Reshaping a nanobody against DNA polymerase III subunit chi

The target was the chi subunit of DNA polymerase III, the bacterial replicative polymerase, from Sphingomonadaceae. Its sequence, possibly just one domain of the protein, was: MARVDFYHLTRDPAPLVLARLAERVLTSGDRLLVVSGERAISETVDAALWAAIPESFLAHMPAGSPLAEQVHEPVILADNLELVGPSAPSIVALADGQWRDEALGFARTLFLFDGSRIDEARAAWRSLSKREGISCHYWKQDDAGRWKEGP

The starting binder was a nanobody of 126 residues: QVQLVESGGGLVQAGGSLRLSCAASGNLYNIDAVGWYRQTPGSQRELVATIEDKNVFGAGNTNYVDSVKGRFTISGDNAKNTVYLQMSSLKPEDTAVYYCNLEREDEEYDSFINYWGQGTQVTVSS

The predicted pose of the binder on its target:
């Protein structure tokens, strides 16, 4: 069964939220593939992961590094979902607000999006939430910044 | 908060007709779509027909999967909060459990909530 978590970014930006999610993924003993089609987003995520490292080490290679050189890193930064097979991470984060059906090949997808992508996210929710074998979860921050799961 | 009760399934011979009903009750505000899905063992539920947009129990926009176009008709009754599926020219491949679905918009979380009925069996014998 595939799990998809929809993170509606209403307060914190994607790189900050992603750095925190990456720490949780690595603490659980899992690895993370981070996907963005926009280099600026990948570079900002790269910087956010480095800013988190002084207190916890989030090992990764710089944004833009070849996938073949990253395949064993705890966090892999890529612009596509072509990394597959037994050595691929089981968890993927979509950091640019663009839904990609190929993400369903992963055990868990972290789909991060903001208000500029809300219509695309709602369309993805409609489609995915009616599919058997897919568990969809919707998260939004409250006024105190705490992540709360919706119905 | 929303309950869906399907009825009207049963055994019918190929070429025959059947009418399914789905009565909705509870809090029926912000309904975005209602419709019928069907499922055979070992397969995903597939869309059959929907009524979307405003007034889903009345004159909303209808959509059908290609395999049932011209044979099935979805309609609603606002007074009874009920949606129907009129099935004609039934084929053995229409044999499935038919589920009613109601989609509510959740404005607080900007998501959609799905409600499903228990399903009603339709069996088409050759």
């Amino acid at each position: 069964m595939a799990r998809v978590d929809f993170y509606h970014l209403t307060r914190d930006p994607a790189p900050l939220v992603l750095a925190r999610l990456a720490e949780r993924v690595l603490t659980s003993g899992d690895r993370l593939l981070v996907v963005s089609g926009e280099r600026a987003i990948s570079e900002t995520v790269d910087a956010a992961l480095w800013a988190a490292i002084p207190e916890s080490f989030l090992a990764h290679m710089p944004a833009g590094s070849p996938l073949a050189e990253q395949v064993h890193e705890p966090v892999i930064l890529a612009d596509n979902l072509e990394l597959v097979g037994p050595s691929a991470p089981s968890i993927v984060a979509l950091a640019d607000g663009q839904w990609r059906d190929e993400a369903l090949g992963f055990a868990r997808t972290l789909f991060l999006f903001d208000g500029s992508r809300i219509d695309e996210a709602r369309a993805a929710w409609r489609s995915l939430s009616k599919r058997e074998g897919i568990s969809c979860h919707y998260w939004k921050q409250d006024d105190a910044g705490r992540w709360k799961e919706g119905p | 908060q929303v309950q869906l009760v399907e009825s009207g399934g049963g055994l019918v011979q190929a070429g025959g007709s059947l009418r399914l009903s789905c009565a909705a009750s509870g809090n029926l505000y912000n309904i975005d779509a209602v419709g019928w899905y069907r499922q055979t063992p070992g397969s995903q539920r597939e869309l059959v027909a929907t009524i979307e947009d405003k007034n889903v129990f009345g004159a909303g926009n209808t959509n059908y999967v290609d395999s049932v176009k011209g044979r099935f008709t979805i309609s609603g009754d606002n007074a009874k909060n009920t949606v129907y599926l009129q099935m004609s020219s039934l084929k053995p491949e229409d044999t499935a459990v038919y589920y009613c679905n109601l989609e509510r918009e959740d404005e607080e979380y900007d998501s959609f909530i799905n409600y499903w009925g228990q399903g009603t069996q339709v069996t088409v014998s050759s």

The site on the target comprised a helical stretch with I118, A121, R122, W125, R126, S129 and K130, strand residues including F113, Y138 and K140, and loop residues such as E132 and P151. The nanobody met it mainly through CDR3, with some help from the framework. Numbering is sequential along each chain rather than by an antibody scheme. Every structure and every effect on binding described here was computed, not measured. Each variant was built on the best design so far, called the parent, and compared with it.

The first variant made three changes in the binder's CDR3: S111→W, I113→V and N114→I. S111 had rested against the target's W125 and Y138, I113 against P151, and N114 had hydrogen-bonded to S129 and K130. Predicted binding improved, and all three were carried forward. W111 kept the serine's partners and also reached the target's F113, I118, A121 and R122. V113 stayed on P151, while I114 lay against R126, S129 and K130. Filling a largely hydrophobic hollow with an indole ring was a plausible source of the gain, though this variant alone could not divide the credit.

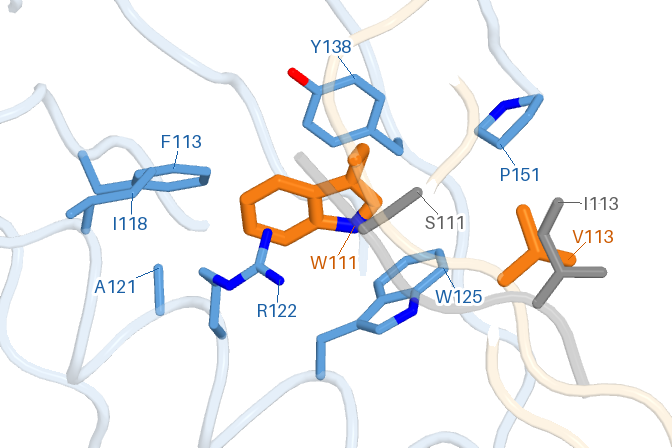
The binder's S111→W and I113→V, with old side chains in gray, new ones in orange, and target residues including F113, I118, W125, Y138 and P151 in blue. The close-ups each come from a single predicted structure, whose polar contacts are dashed; only those that persist from model to model count as bonds in the text.

Next came D32→T in the binder's CDR1. The aspartate had paired with the target's R126 at the start, but by now only grazed R122. The change was predicted to be helpful and joined the parent. T32 made no lasting contact with the target. Elsewhere, the binder's D110 gained a backbone hydrogen bond to R122 and its Y37 let go of K130, so any benefit was probably indirect.

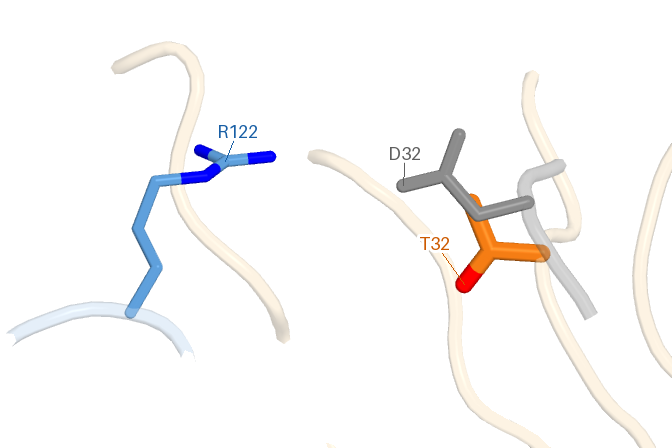
The binder's D32→T beside the target's R122.

In CDR2, E52→P replaced a binder glutamate that had no stable contact with the target in the parent. This variant was predicted to bind worse and was dropped. The proline made no steady contact either, so the contacts offered little explanation. Its rigid ring may have strained the backbone, or the acid may have been useful near a basic surface.

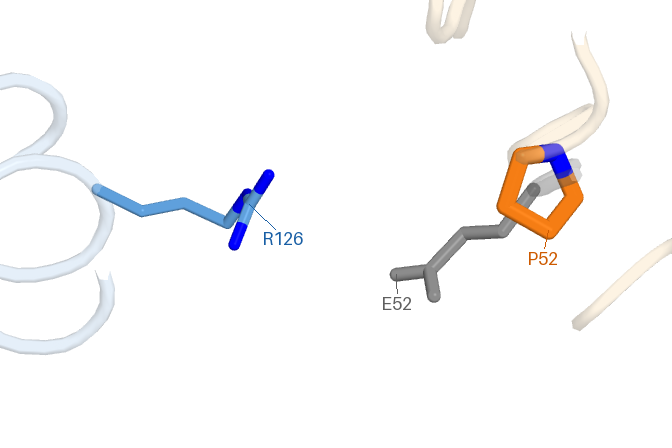
The binder's E52→P with the target's R126.

N101→D, D106→G and Y109→I were then made together in CDR3. The binder's N101 had brushed the target's K130, D106 had leaned on P151, and Y109 had covered Y138, G150 and P151. The result was far inferior by the score. The complex could not be modelled reliably, leaving no new contacts to read. Losing the broad tyrosine ring and loosening the loop with glycine could both have contributed.

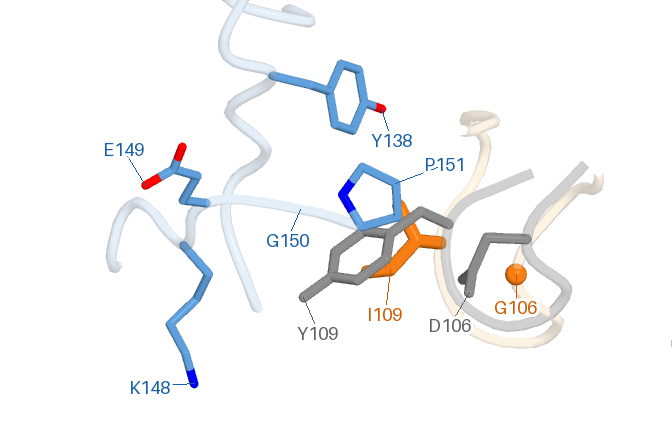
The binder's Y109→I and D106→G near the target's Y138, G150 and P151.

Another variant combined E52→F, Y109→R and D110→G. The binder's E52 had no regular partner, Y109 lay over the target's Y138, G150 and P151, and D110 made its backbone hydrogen bond to R122. Predicted binding was sharply reduced, and no dependable arrangement of the two proteins emerged. Removing two acids and adding an arginine may have suited this lysine- and arginine-rich site poorly, but no one change could be blamed.

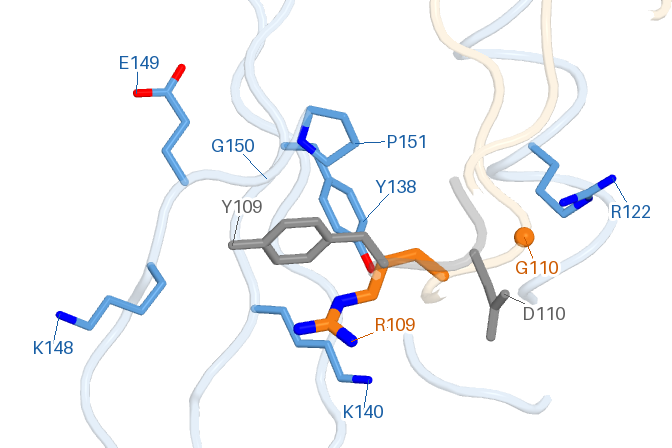
The binder's Y109→R and D110→G near the target's R122, Y138, K140 and P151.

F112→K was tried on its own. This CDR3 phenylalanine had nestled among the target's R122, W125 and R126, with a backbone hydrogen bond to W125. The change was predicted to be very harmful, and the nanobody's placement became uncertain. An aromatic ring can lie against tryptophan and the flat faces of arginines, whereas lysine presumably gave up that packing and brought a positive charge between two others.

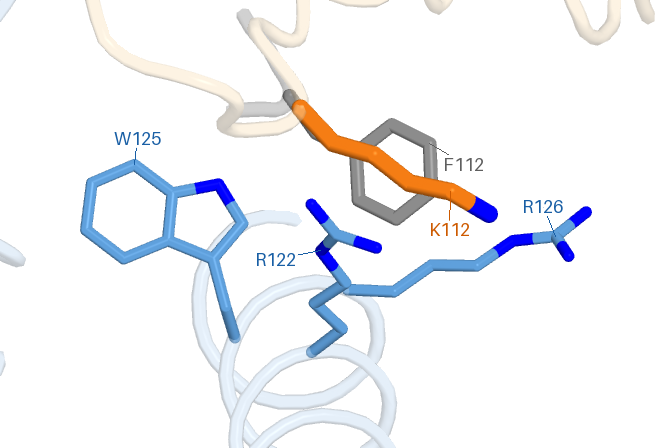
The binder's F112→K among the target's R122, W125 and R126.

N101→D then returned as a single change, at the binder position that lightly touched the target's K130. It was inferior to the parent by the score. D101 did form a salt bridge with K130, but the binder's D110 lost its hydrogen bond to R122 and I114 came away from S129. The new charge pair may have come at the cost of how the rest of the loop sat.

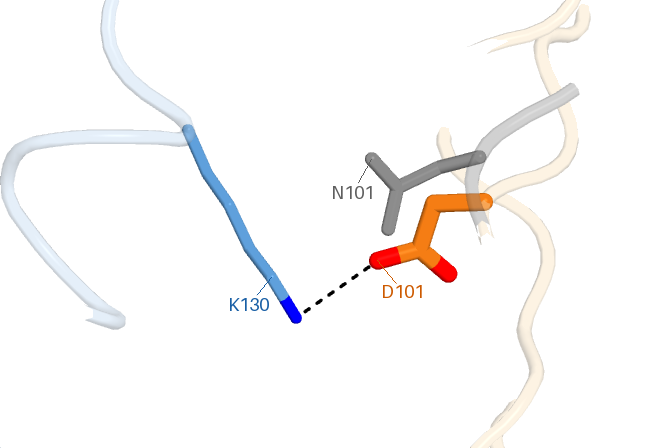
The binder's N101→D beside the target's K130.

With N101→G, the same side chain and its faint contact with K130 were removed altogether. Again the variant was predicted to bind worse. G101 had no steady partner, and the binder's framework Q44 lost a hydrogen bond to the backbone of the target's E132. Since neither aspartate nor glycine matched it, the asparagine may have helped to shape the base of CDR3.

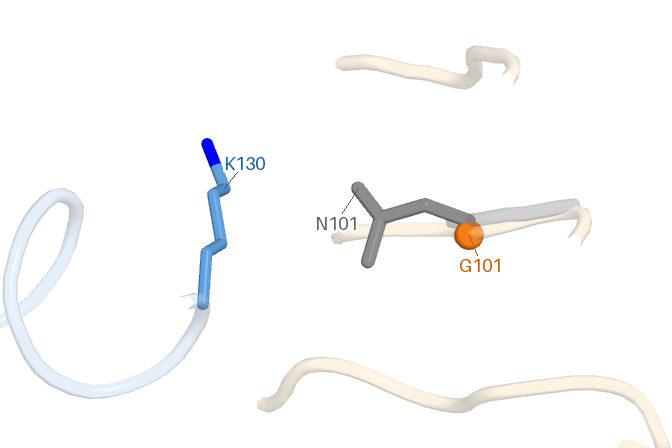
The binder's N101→G with the target's K130.

The next variant carried E103→Q, F112→L and I114→Q, all in CDR3. E103 had formed salt bridges with the target's R126 and K130, F112 had sat against R122, W125 and R126, and I114 against S129 and K130. Predicted binding fell steeply, with no trustworthy model of the complex. A charge and an aromatic ring had both been taken from the face that met the helix, and either loss might have mattered.

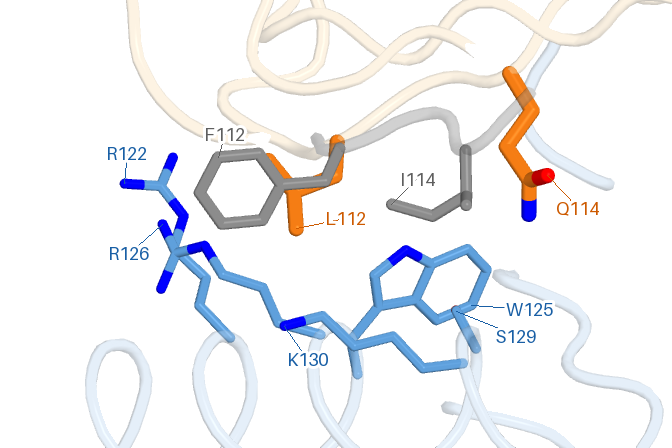
The binder's F112→L and I114→Q along the target's R122, W125, R126, S129 and K130.

E103→Q was also combined with E105→V and V113→M. In the parent, the binder's E103 paired with the target's R126 and K130, E105 paired with R122, and V113 touched P151. This set was predicted to bind much worse, and it too gave no settled binding position. Neutralizing two acids that faced the basic helix was a likely cause, although the longer methionine could also have interfered.

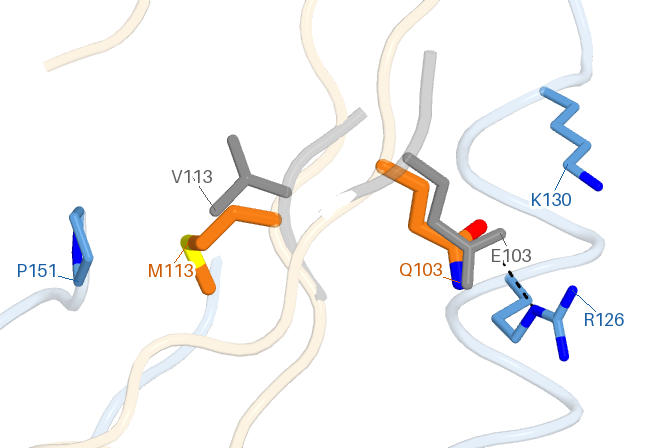
The binder's E103→Q and V113→M with the target's R126, K130 and P151.

N101→F, D106→S and F112→L followed, at binder positions that had respectively skimmed the target's K130, rested on P151, and fitted among R122, W125 and R126. By the score, the variant was greatly inferior. F101 packed against K130, while S106 and L112 kept their predecessors' partners. The binder's D110 lost its bond to R122 and I114 left S129, but that hardly explained so large a drop. Touching the same residues need not mean fitting them equally well.

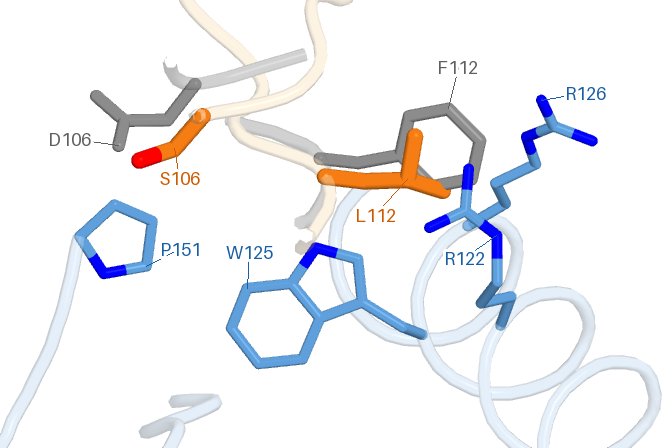
The binder's F112→L and D106→S near the target's R122, W125, R126 and P151.

W111→S restored the starting residue at one binder position. The tryptophan had been in contact with the target's F113, I118, A121, R122, W125, Y138 and P151. Predicted binding was greatly reduced, and the complex could no longer be placed with confidence. This isolated one of the first variant's changes and suggested that the parent relied on the large ring as an anchor, in a hollow that serine was too small to fill.

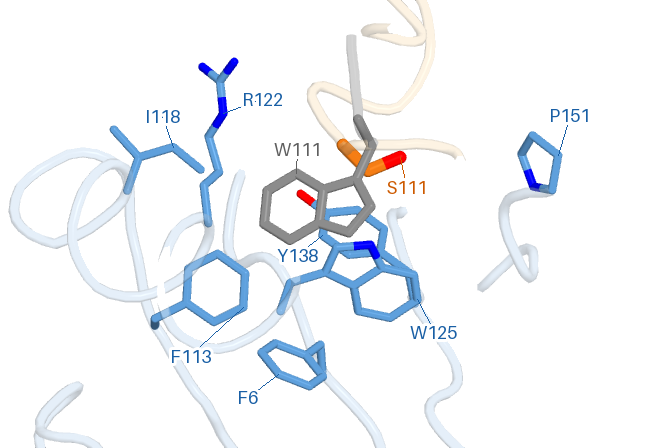
The binder's W111→S amid the target's F6, F113, I118, R122, W125, Y138 and P151.

I114→D revisited another of those early positions, where the binder's isoleucine lay against the target's S129 and K130. The variant was predicted to bind better and became the parent. D114 hydrogen-bonded to S129 and formed a salt bridge with K130, while the binder's Y37 and N101 also packed against that lysine. A carboxylate seemed to suit this polar end of the helix, offering a hydrogen bond as the original asparagine had, along with a complementary charge.

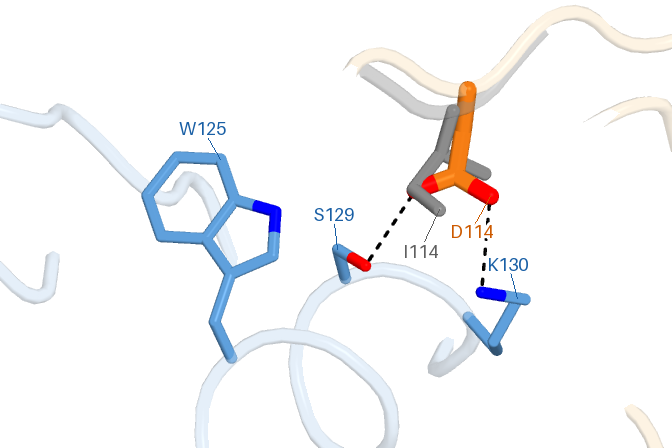
The binder's I114→D with the target's W125, S129 and K130.

Y109→Q changed the CDR3 tyrosine that now spread across the target's Y138, E149, G150 and P151. It was predicted to be harmful and was not kept. Glutamine still reached G150 and P151 but lost Y138 and E149. A broad ring probably covered this surface better, a reading consistent with the earlier combinations that put isoleucine or arginine here.

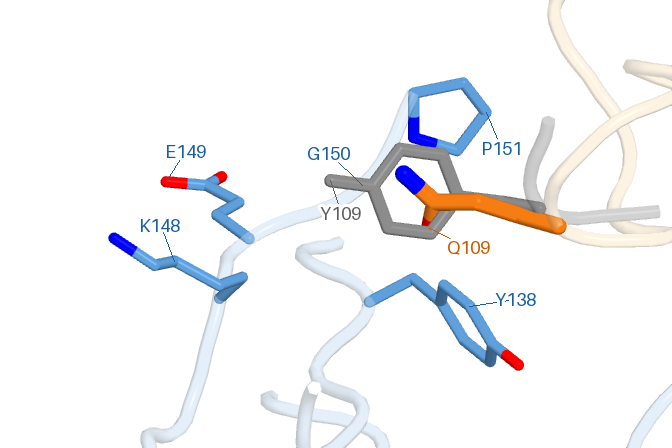
The binder's Y109→Q near the target's Y138, E149, G150 and P151.

D106→T altered the binder aspartate that leaned on the target's P151. Predicted binding was reduced. T106 still touched the proline, but the binder's V113 no longer did. The aspartate may have helped hold the loop in shape or contributed useful negative charge, though the contacts did not settle which.

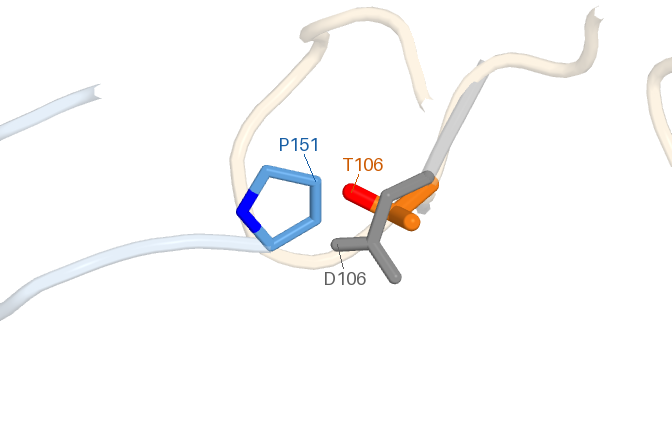
The binder's D106→T beside the target's P151.

F112→Y added a hydroxyl to the binder ring lying among the target's R122, W125 and R126. The change was predicted to be harmless, scoring about level with the parent, which was retained. Y112 kept the packing and added a hydrogen bond to R122, with no clear benefit. Set beside the lysine variant and the combinations containing leucine, this suggested that the aromatic ring was what counted.

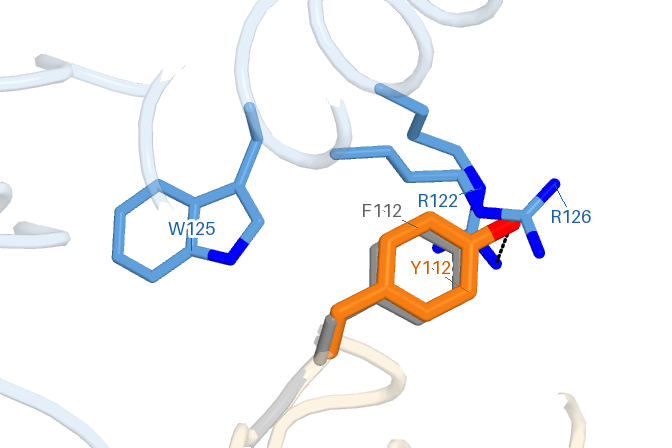
The binder's F112→Y among the target's R122, W125 and R126.

The best design overall therefore differed from the start by D32→T, S111→W, I113→V and N114→D, the last reached by way of isoleucine. It was predicted to bind far better than the starting nanobody, with a confidently modelled interface. Its sequence was: QVQLVESGGGLVQAGGSLRLSCAASGNLYNITAVGWYRQTPGSQRELVATIEDKNVFGAGNTNYVDSVKGRFTISGDNAKNTVYLQMSSLKPEDTAVYYCNLEREDEEYDWFVDYWGQGTQVTVSS

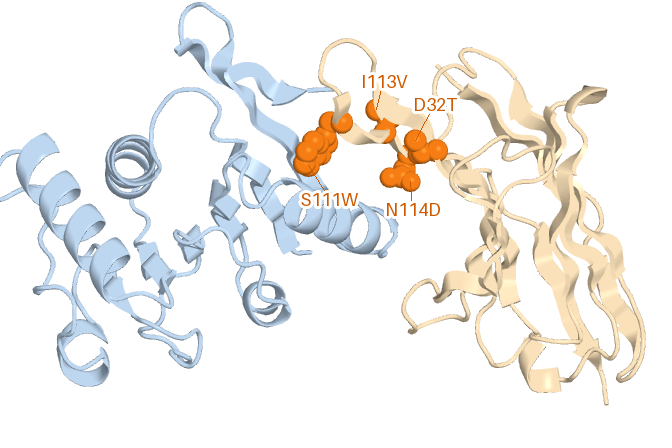
The whole final complex, with the target in pale blue, the binder in pale orange and the side chains that differ from the start as orange spheres.

For this target, the predictions favored aromatic rings in CDR3 surrounded by well-placed acids. Binder position 111 called for tryptophan in the hollow lined by the target's F113, I118, A121, W125 and Y138. Position 112 took phenylalanine or tyrosine against R122, W125 and R126, and position 109 did best with tyrosine across Y138 and the stretch from E149 to P151. Aspartate was preferred to isoleucine at 114, facing S129 and K130. In the final model the binder's E103, E105 and E52 also paired with the helix's basic residues, although the value of each charge was not cleanly isolated.

The predictions also favored keeping the binder's N101 and D106, and threonine over aspartate at 32. They argued against shrinking the anchor at 111, placing lysine at 112, giving up the ring at 109, putting proline at 52 or removing several acids at once. Nor did they reward every added polar contact: a salt bridge from position 101 came with worse predicted binding, and a hydrogen bond from 112 left it essentially unchanged.